# Designing a minibinder for dTDP-glucose pyrophosphorylase

The target is dTDP-glucose pyrophosphorylase from Lactobacillaceae.

Target sequence: MDKVILDPNILRKYTLNKYIEAERKNRYIAADLKRKATAYARDVFLQAITYNVSFSWPTKLKFDWYLPDRRIDPDNWTFTQKFIFDGMQRAQIGKRVFLDNDNVKNIKGFDHDFYVDKENPRLEIYEMEVVHEI

Starting binder: MKDKIVRFDPDNLVKFLFRLLKVALEESDDEGEFEKKAKQLGEIFGNPGRIVKIARALFKAYKENPNLSEEEFEEIVLEADKEYNQ

Backbone model:
């Protein structure tokens, strides 16, 4: 199964609490944080395109978090999903785009699971089977 | 069965750039279309002139030998990038 890997040590800069801090300072700081988070995710999914890794939309997505420690709560981590989907939509080479729109037509659901792995911290993203009606 | 696991390495920017330009070249019908895509990539990385110069070197090399290996593509990117900074 094909997987795309992101770095929690990068994503920790863009958690919910970081975004709230930026918004409280001023809107330009928050906009810059969003821009940087989206650019990181975009570059990850641009690389996925260059390896011919893609998701077969519509799909459900699995997010397996292997965290370096337990200091940051799960709801802070899952907030970064917004920037990850924005990055997928901006990952484009010519007519090839990783995700054309982050709507319910394309994204049928997502699950997040959390583990600790101090030696190899990572976020793994991959497709899950879409459950069909009986 | 070989699963692909894609992990972005920000410290290997040359390999990343090479792969992006290789895809742009393969998806293009002519040099003009390829340079347009290369310029768009250069705007993303903040230096469209540098990336377009690299793209021209790649197109010239591809025209002379359409069967360039991945290693040969990478060498062309490295050489063109050095010349741009001189």
């Amino acid at each position: 199964m094909d997987k795309v890997i992101l770095d929690p040590n990068i994503l920790r800069k863009y958690t919910l609490n970081k975004y709230i801090e930026a918004e409280r300072k001023n809107r330009y700081i928050a906009a810059d944080l969003k821009r940087k988070a989206t650019a990181y995710a975009r570059d990850v999914f641009l690389q996925a395109i260059t390896y011919n890794v893609s998701f077969s939309w519509p799909t459900k997505l699995k997010f397996d978090w292997y965290l370096p420690d337990r200091r940051i709560d799960p709801d802070n981590w899952t907030f970064t999903q917004k920037f990850i989907f924005d990055g997928m939509q901006r990952a484009q080479i010519g007519k090839r785009v990783f995700l054309d729109n982050d709507n319910v037509k394309n994204i049928k659901g997502f699950d997040h699971d959390f583990y600790v792995d101090k030696e190899n911290p990572r976020l793994e993203i991959y497709e899950m089977e879409v459950v069909h009606e009986i | 069965m070989k699963d692909k696991i894609v992990r972005f390495d920000p410290d290997n920017l040359v390999k990343f750039l090479f792969r992006l330009l290789k895809v742009a070249l393969e998806e293009s019908d002519d040099e003009g279309e390829f340079e347009k895509k290369a310029k768009q990539l250069g705007e993303i990385f903040g230096n469209p002139g540098r990336i377009v110069k690299i793209a021209r070197a790649l197109f010239k090399a591809y025209k002379e030998n359409p069967n360039l290996s991945e290693e040969e593509f990478e060498e062309i990117v490295l050489e063109a990038d050095k010349e741009y900074n001189q």

All structures and binding effects here are computed predictions, untested by experiment.

## Variant 1

The binder receives histidine in place of Lys4, valine in place of Phe16 and serine in place of Arg19. Is the predicted effect on binding a gain, a loss or neutral?

Result: A loss. In the starting design, Lys4 pairs its backbone with the target's Lys3 and lies against target Asp2 and Val53. Phe16 rests on the target helix at Asp43, Leu46 and Gln47, and Arg19 on its Thr50 and Tyr51. The variant has no reliable modeled placement. Shortening all three side chains may remove too much contact, but none can be blamed individually. The starting design remains the incumbent, the best so far.

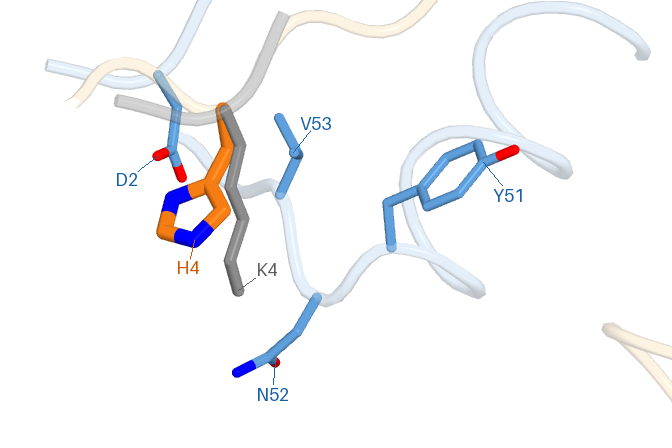
Histidine in place of binder Lys4 near target Asp2, Tyr51, Asn52 and Val53, with the old side chain gray, the new one orange and target residues blue. Here and below, any dashes link polar atoms that lie close in one sampled model; the discussion ignores those that don't recur across predictions.

## Variant 2

With alanine in place of its Val6, is the binder predicted to be poorer than the incumbent?

Result: No, it is far better. This strand residue keeps its backbone hydrogen bonds to the target's Lys3 and Ile5 and still touches target Ala48, Tyr51 and Val53, giving up only Gln47. Binder Phe8 gains a backbone hydrogen bond to that glutamine, and binder Ile44 reaches target Arg42. A methyl group probably fits between the target's strand and helix better than branched valine does. This variant becomes the incumbent.

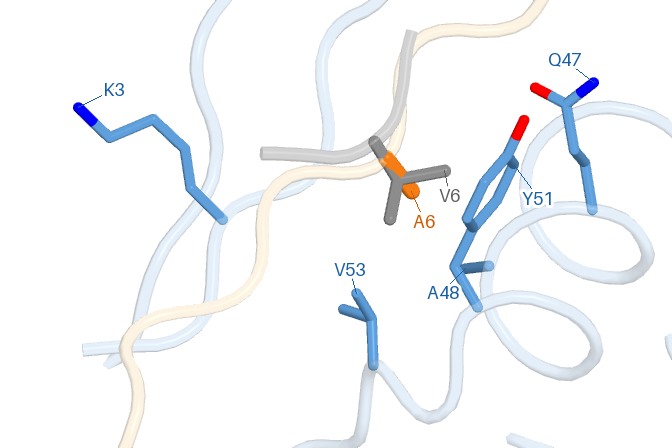
Alanine in place of binder Val6, with target Lys3, Gln47, Ala48, Tyr51 and Val53.

## Variant 3

Say whether predicted binding rises with lysine in place of the binder's Asp3, threonine in place of Ile5 and tyrosine in place of Phe8.

Result: It doesn't; it falls sharply. In the incumbent, Asp3 hydrogen-bonds to the backbone of target Met1, Ile5 meets the target's own Ile5, and Phe8 lies among target Tyr40, Asp43, Val44 and Gln47. No dependable complex emerges for the variant. Polar threonine may weaken the hydrophobic contact between the strands, though this combination cannot establish that.

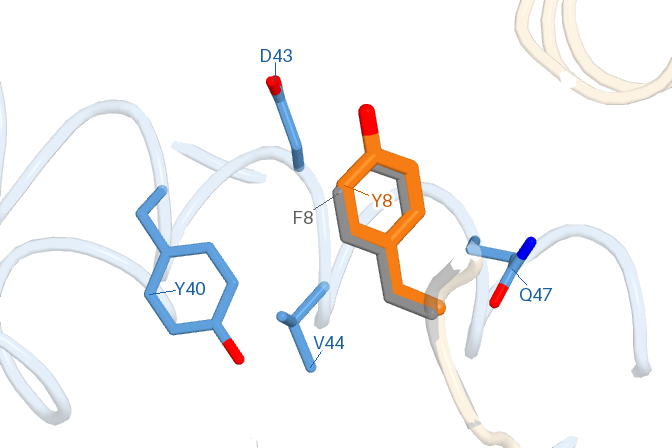
Tyrosine in place of binder Phe8, with target Tyr40, Asp43, Val44 and Gln47.

## Variant 4

With leucine in place of its Phe45, would you expect a stronger or weaker binder?

Result: Much stronger, by prediction. Either side chain, on the binder's second helix, only grazes target Arg42, Asp43 and Leu46, so direct contacts do not explain the gain. Elsewhere, binder Arg19 trades its hydrogen bond with target Tyr51 for bonds with Thr50, and the backbone of binder Ile44 bonds to target Arg42. The smaller leucine may let the helices settle differently. It joins Ala6 in the new incumbent.

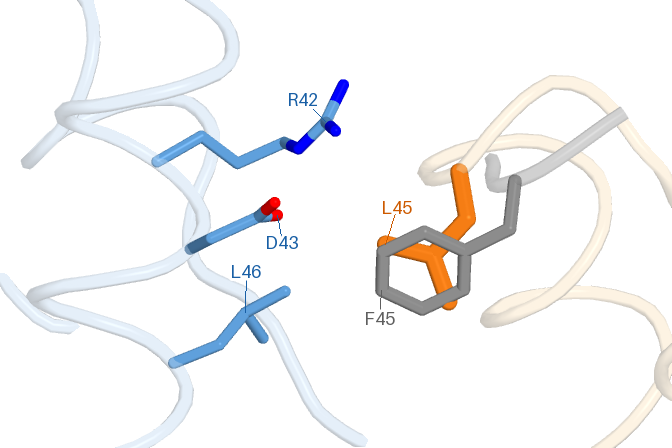
Leucine in place of binder Phe45, with target Arg42, Asp43 and Leu46.

## Variant 5

Would tyrosine in place of the binder's Phe8 likely compromise its hold on the target?

Result: Unlikely; the predicted hold stays about the same. The ring still lies among target Tyr40, Asp43, Val44 and Gln47, and the added hydroxyl forms no new bond. Binder Arg7 loses a hydrogen bond to target Asn120 at little apparent cost. The incumbent keeps phenylalanine.

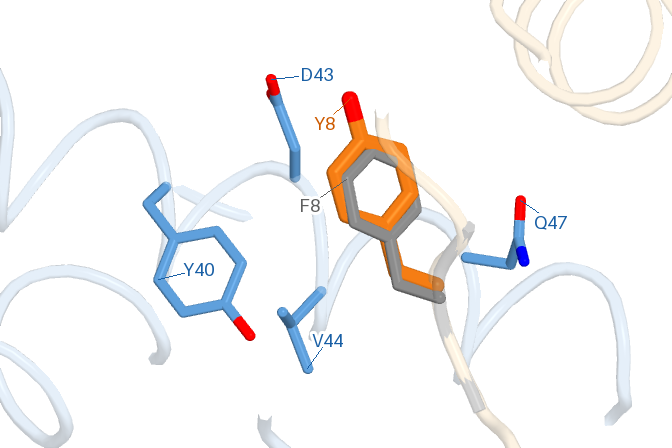
Tyrosine in place of binder Phe8, beside target Tyr40, Asp43, Val44 and Gln47.

## Variant 6

Is the binder expected to bind better or worse with lysine in place of its Asp3?

Result: Neither; it should be similar, and the incumbent stands. The hydrogen bond to target Met1 disappears and a positive charge lands near target Lys3, but this loop position is probably exposed enough to tolerate both. Together with variant 5, this casts suspicion on the threonine in variant 3, although that was never tried alone and the incumbent has since changed.

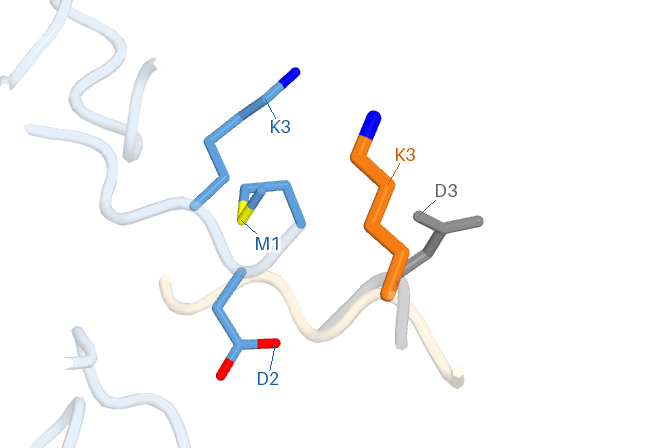
Lysine in place of binder Asp3, with target Met1, Asp2 and Lys3.

## Variant 7

The binder's first helix takes lysine in place of Leu13, asparagine in place of Arg19 and valine in place of Leu20. Label the predicted change in binding as gain, loss or neutral.

Result: A gain. Position 13 has no consistent target contact before or after. Asn19 gives up arginine's hydrogen bonds to target Thr50 and its contact with Tyr51, but still touches Thr50 and bonds to Gln47. Val20 also keeps Thr50 while exchanging target Leu46 for Ile93. Shorter side chains may seat this helix more snugly, though the credit cannot be divided. All three replacements enter the incumbent.

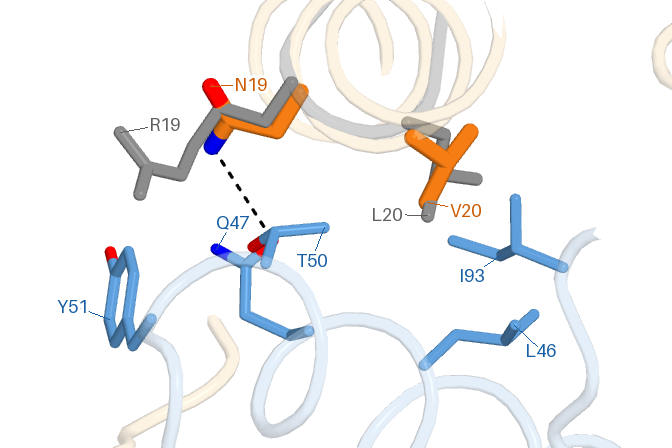
Asparagine in place of binder Arg19 and valine in place of Leu20, with target Leu46, Gln47, Thr50, Tyr51 and Ile93.

## Variant 8

Given lysine in place of its Asp3, leucine in place of Glu27 and glutamate in place of Gly46, is the binder predicted to be poorer than the incumbent?

Result: No, it is about equivalent. Binder Lys3 only skims target Met1 and Asp2. Leu27 lies against target Arg96 but cannot form glutamate's salt bridge, while Glu46 makes a new one with target Arg35. These changes may offset one another, or each may matter little. None is kept.

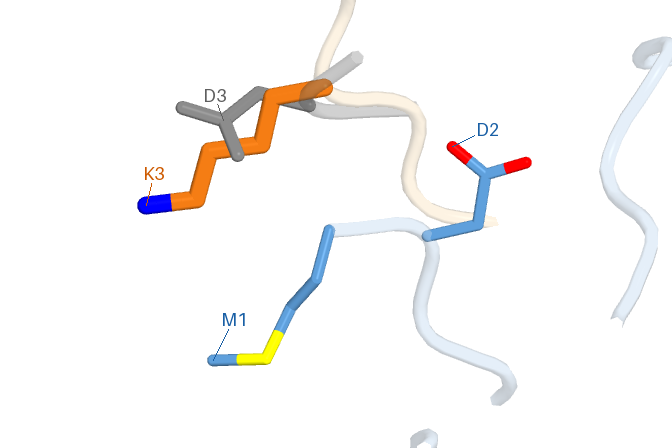
Lysine in place of binder Asp3, near target Met1 and Asp2.

## Variant 9

Say whether lysine in place of the binder's Ala6, histidine in place of Arg7 and isoleucine in place of Asn19 raise predicted binding.

Result: They don't; they lower it greatly. Lys6 loses alanine's backbone pairing with target Lys3 and Ile5, along with its contacts to Ala48 and Val53. It retains Tyr51 and forms a backbone bond to Gln47. His7 still touches target Ile5, while Ile19 keeps Thr50 but cannot make asparagine's bond to Gln47. Since even valine fares worse than alanine at position 6, a long lysine crowding out the strand is a plausible cause, though not an isolated one.

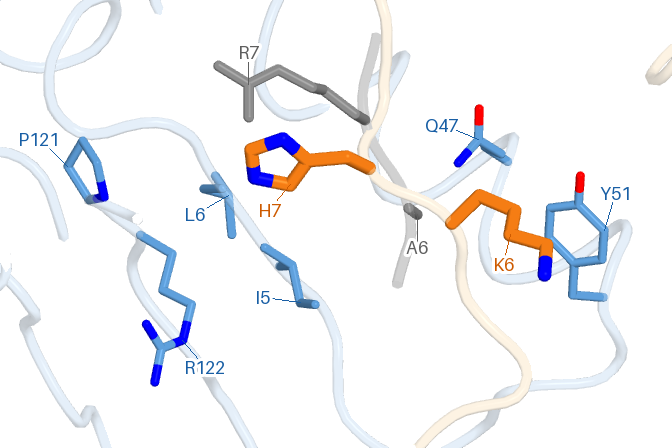
Lysine in place of binder Ala6 and histidine in place of Arg7, with the old binder laid onto the new pose near target Ile5, Gln47, Tyr51 and Arg122.

## Variant 10

With asparagine in place of its Lys2, leucine in place of Phe16 and glutamate in place of Ile44, would you predict a stronger or weaker binder?

Result: Neither; it is comparable, and the incumbent stays. Position 2 contributes little contact either way. Leu16 covers the same target Asp43, Leu46 and Gln47 as phenylalanine, suggesting that a ring is not essential there. Glu44 forms salt bridges with target Arg42 and Arg90, but contacts with target Gln92 and Ile93 are lost, perhaps canceling any benefit.

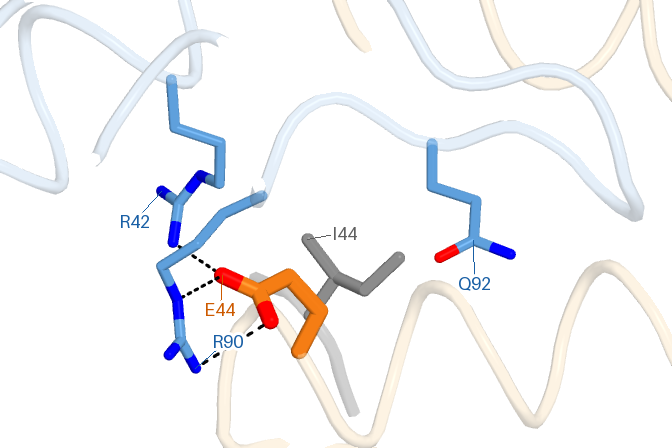
Glutamate in place of binder Ile44, with target Arg42, Arg90 and Gln92.

## Variant 11

In the present incumbent, would lysine in place of Asp3 likely compromise the hold on the target?

Result: Unlikely; the modeled hold is much the same. Lysine rests against target Met1 instead of hydrogen-bonding to it, and again sits near the like charge of target Lys3. The position appears just as tolerant as in variant 6, and aspartate is retained.

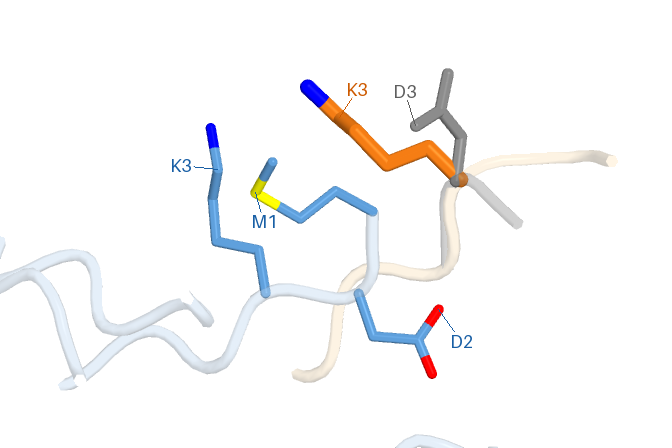
Lysine in place of binder Asp3, beside target Met1, Asp2 and Lys3.

## Variant 12

Is binding expected to be better or worse with asparagine in place of the binder's Asp3, valine in place of Lys4 and isoleucine in place of Phe16?

Result: Much worse, apparently. The incumbent's Lys4 pairs with the backbone of target Lys3, forms a salt bridge with Asp2, hydrogen-bonds to the backbone of Asn52 and touches Val53. Valine loses all of this and merely brushes Lys3. Ile16 hardly reaches target Asp43 and Gln47, and Asn3 drops the bond to target Met1. Given the tolerance at position 3, the other two replacements are the likelier causes.

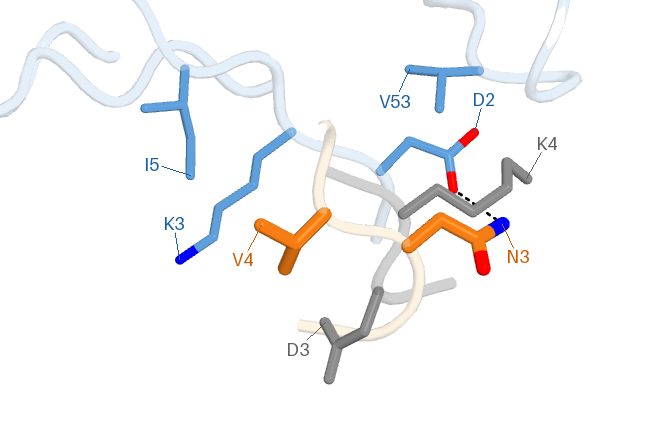
Valine in place of binder Lys4 and asparagine in place of Asp3, with the old binder laid onto the new pose near target Asp2, Lys3, Ile5 and Val53.

## Variant 13

Label glutamate in place of the binder's Asp3 as a predicted gain, loss or neutral change for binding.

Result: Neutral. The longer acid exchanges the hydrogen bond to target Met1 for side-by-side contact and forms a salt bridge with target Lys3, while binder Lys4 loses touch with target Val53. An exposed charge pair probably adds little when it competes with water. The incumbent is unchanged.

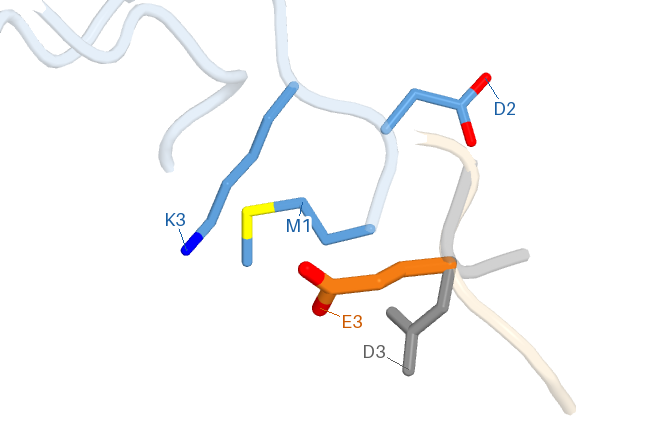
Glutamate in place of binder Asp3, with target Met1, Asp2 and Lys3.

## Variant 14

With alanine in place of its Lys4, leucine in place of Arg7 and methionine in place of Phe8, is the binder predicted to be poorer than the incumbent?

Result: Yes, far poorer. The binder shifts, and all three new residues make only glancing contact. Ala4 loses lysine's network around target Asp2 and Asn52, Leu7 scarcely reaches target Ile5, and Met8 leaves most of phenylalanine's helical patch uncovered. Unchanged Ala6 also loses its backbone pairing, which suggests that the strand depends on its flanking side chains, without showing which matters most.

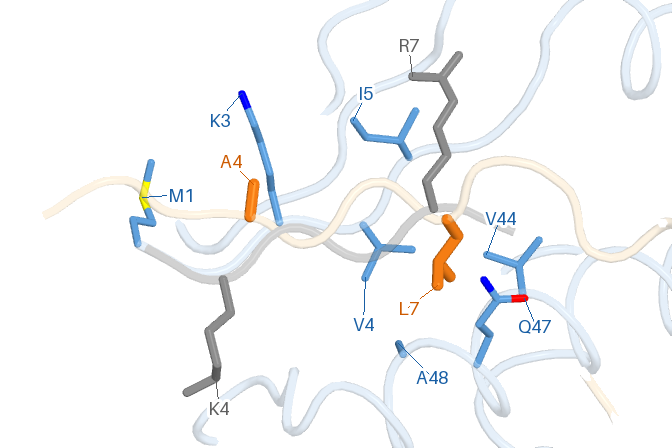
Alanine in place of binder Lys4 and leucine in place of Arg7, with target Lys3, Ile5, Val44 and Gln47.

## Variant 15

Say whether predicted binding rises with alanine in place of the binder's Asp3, methionine in place of Phe8 and alanine in place of Phe16.

Result: It doesn't; it drops steeply, and no trustworthy placement is found. The incumbent's two phenylalanines together cover the target helix from Tyr40 to Gln47. Removing both rings plausibly costs far more than losing the bond from Asp3 to target Met1, though the effects are not separated.

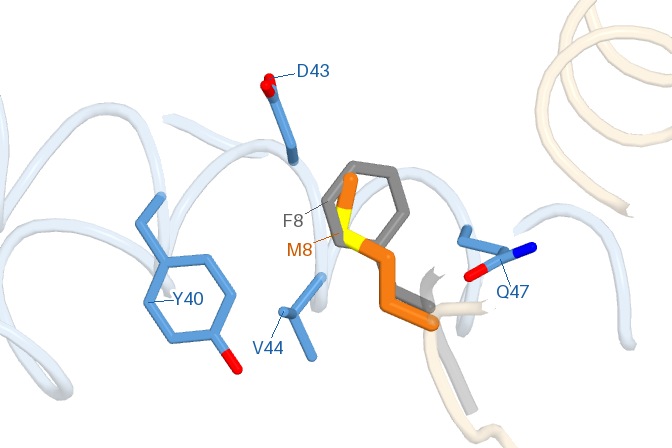
Methionine in place of binder Phe8, with target Tyr40, Asp43, Val44 and Gln47.

## Variant 16

With phenylalanine in place of its Asp3, would you expect a stronger or weaker binder?

Result: Neither; predicted binding is comparable. The ring rests against target Met1 and Asp2, replacing the hydrogen bond to Met1. Acidic, basic and aromatic side chains thus all fare alike here, and the incumbent stands.

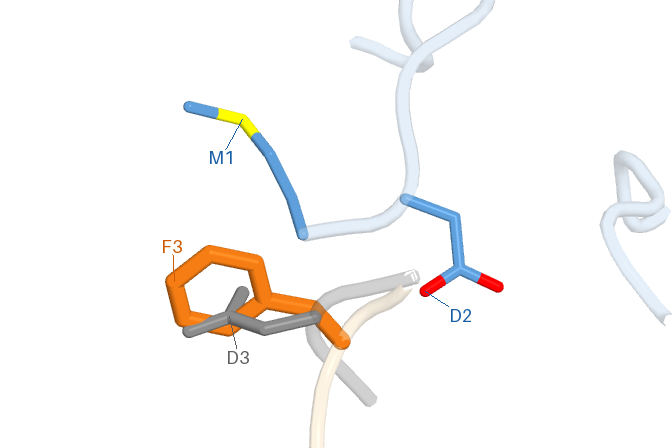
Phenylalanine in place of binder Asp3, with target Met1 and Asp2.

## What the target wants from a binder

The best design overall is variant 7, which carries Ala6, Lys13, Asn19, Val20 and Leu45. It has a confidently modeled interface and is predicted to bind far better than the starting design.

Final binder: MKDKIARFDPDNKVKFLFNVLKVALEESDDEGEFEKKAKQLGEILGNPGRIVKIARALFKAYKENPNLSEEEFEEIVLEADKEYNQ

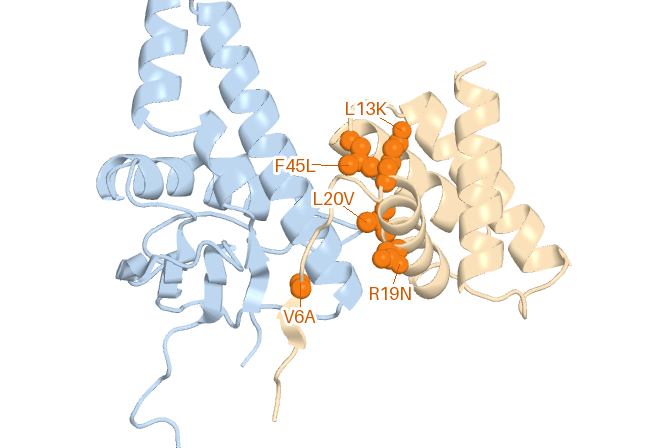
The final complex, with the target pale blue, the binder pale orange and side chains that differ from the start as orange spheres.

The predictions favor a short binder strand paired with the backbone of target Lys3 and Ile5. Binder position 6 does best with a small side chain, alanine. Beside it, Lys4 supplies reach and positive charge toward target Asp2 and Asn52, and Ile5 supplies hydrophobic contact. Every variant that replaces Lys4, Ile5 or Arg7 fares worse, though always with other replacements present.

Against the target helix, the models favor an aromatic ring at binder position 8 and a sizable hydrophobic residue at 16, either phenylalanine or, in one combination, leucine. Compact Asn19 and Val20, introduced along with Lys13, suit the surface formed by target Gln47, Thr50 and Ile93. Leucine is strongly preferred to phenylalanine at binder position 45, apparently for indirect reasons.

Binder position 3 is tolerant, and new salt bridges from positions 3, 44 and 46 bring no net predicted gain. The predictions argue against bulk at position 6, and against combinations that shorten Lys4, remove the ring at position 8, or put alanine, valine or isoleucine at position 16.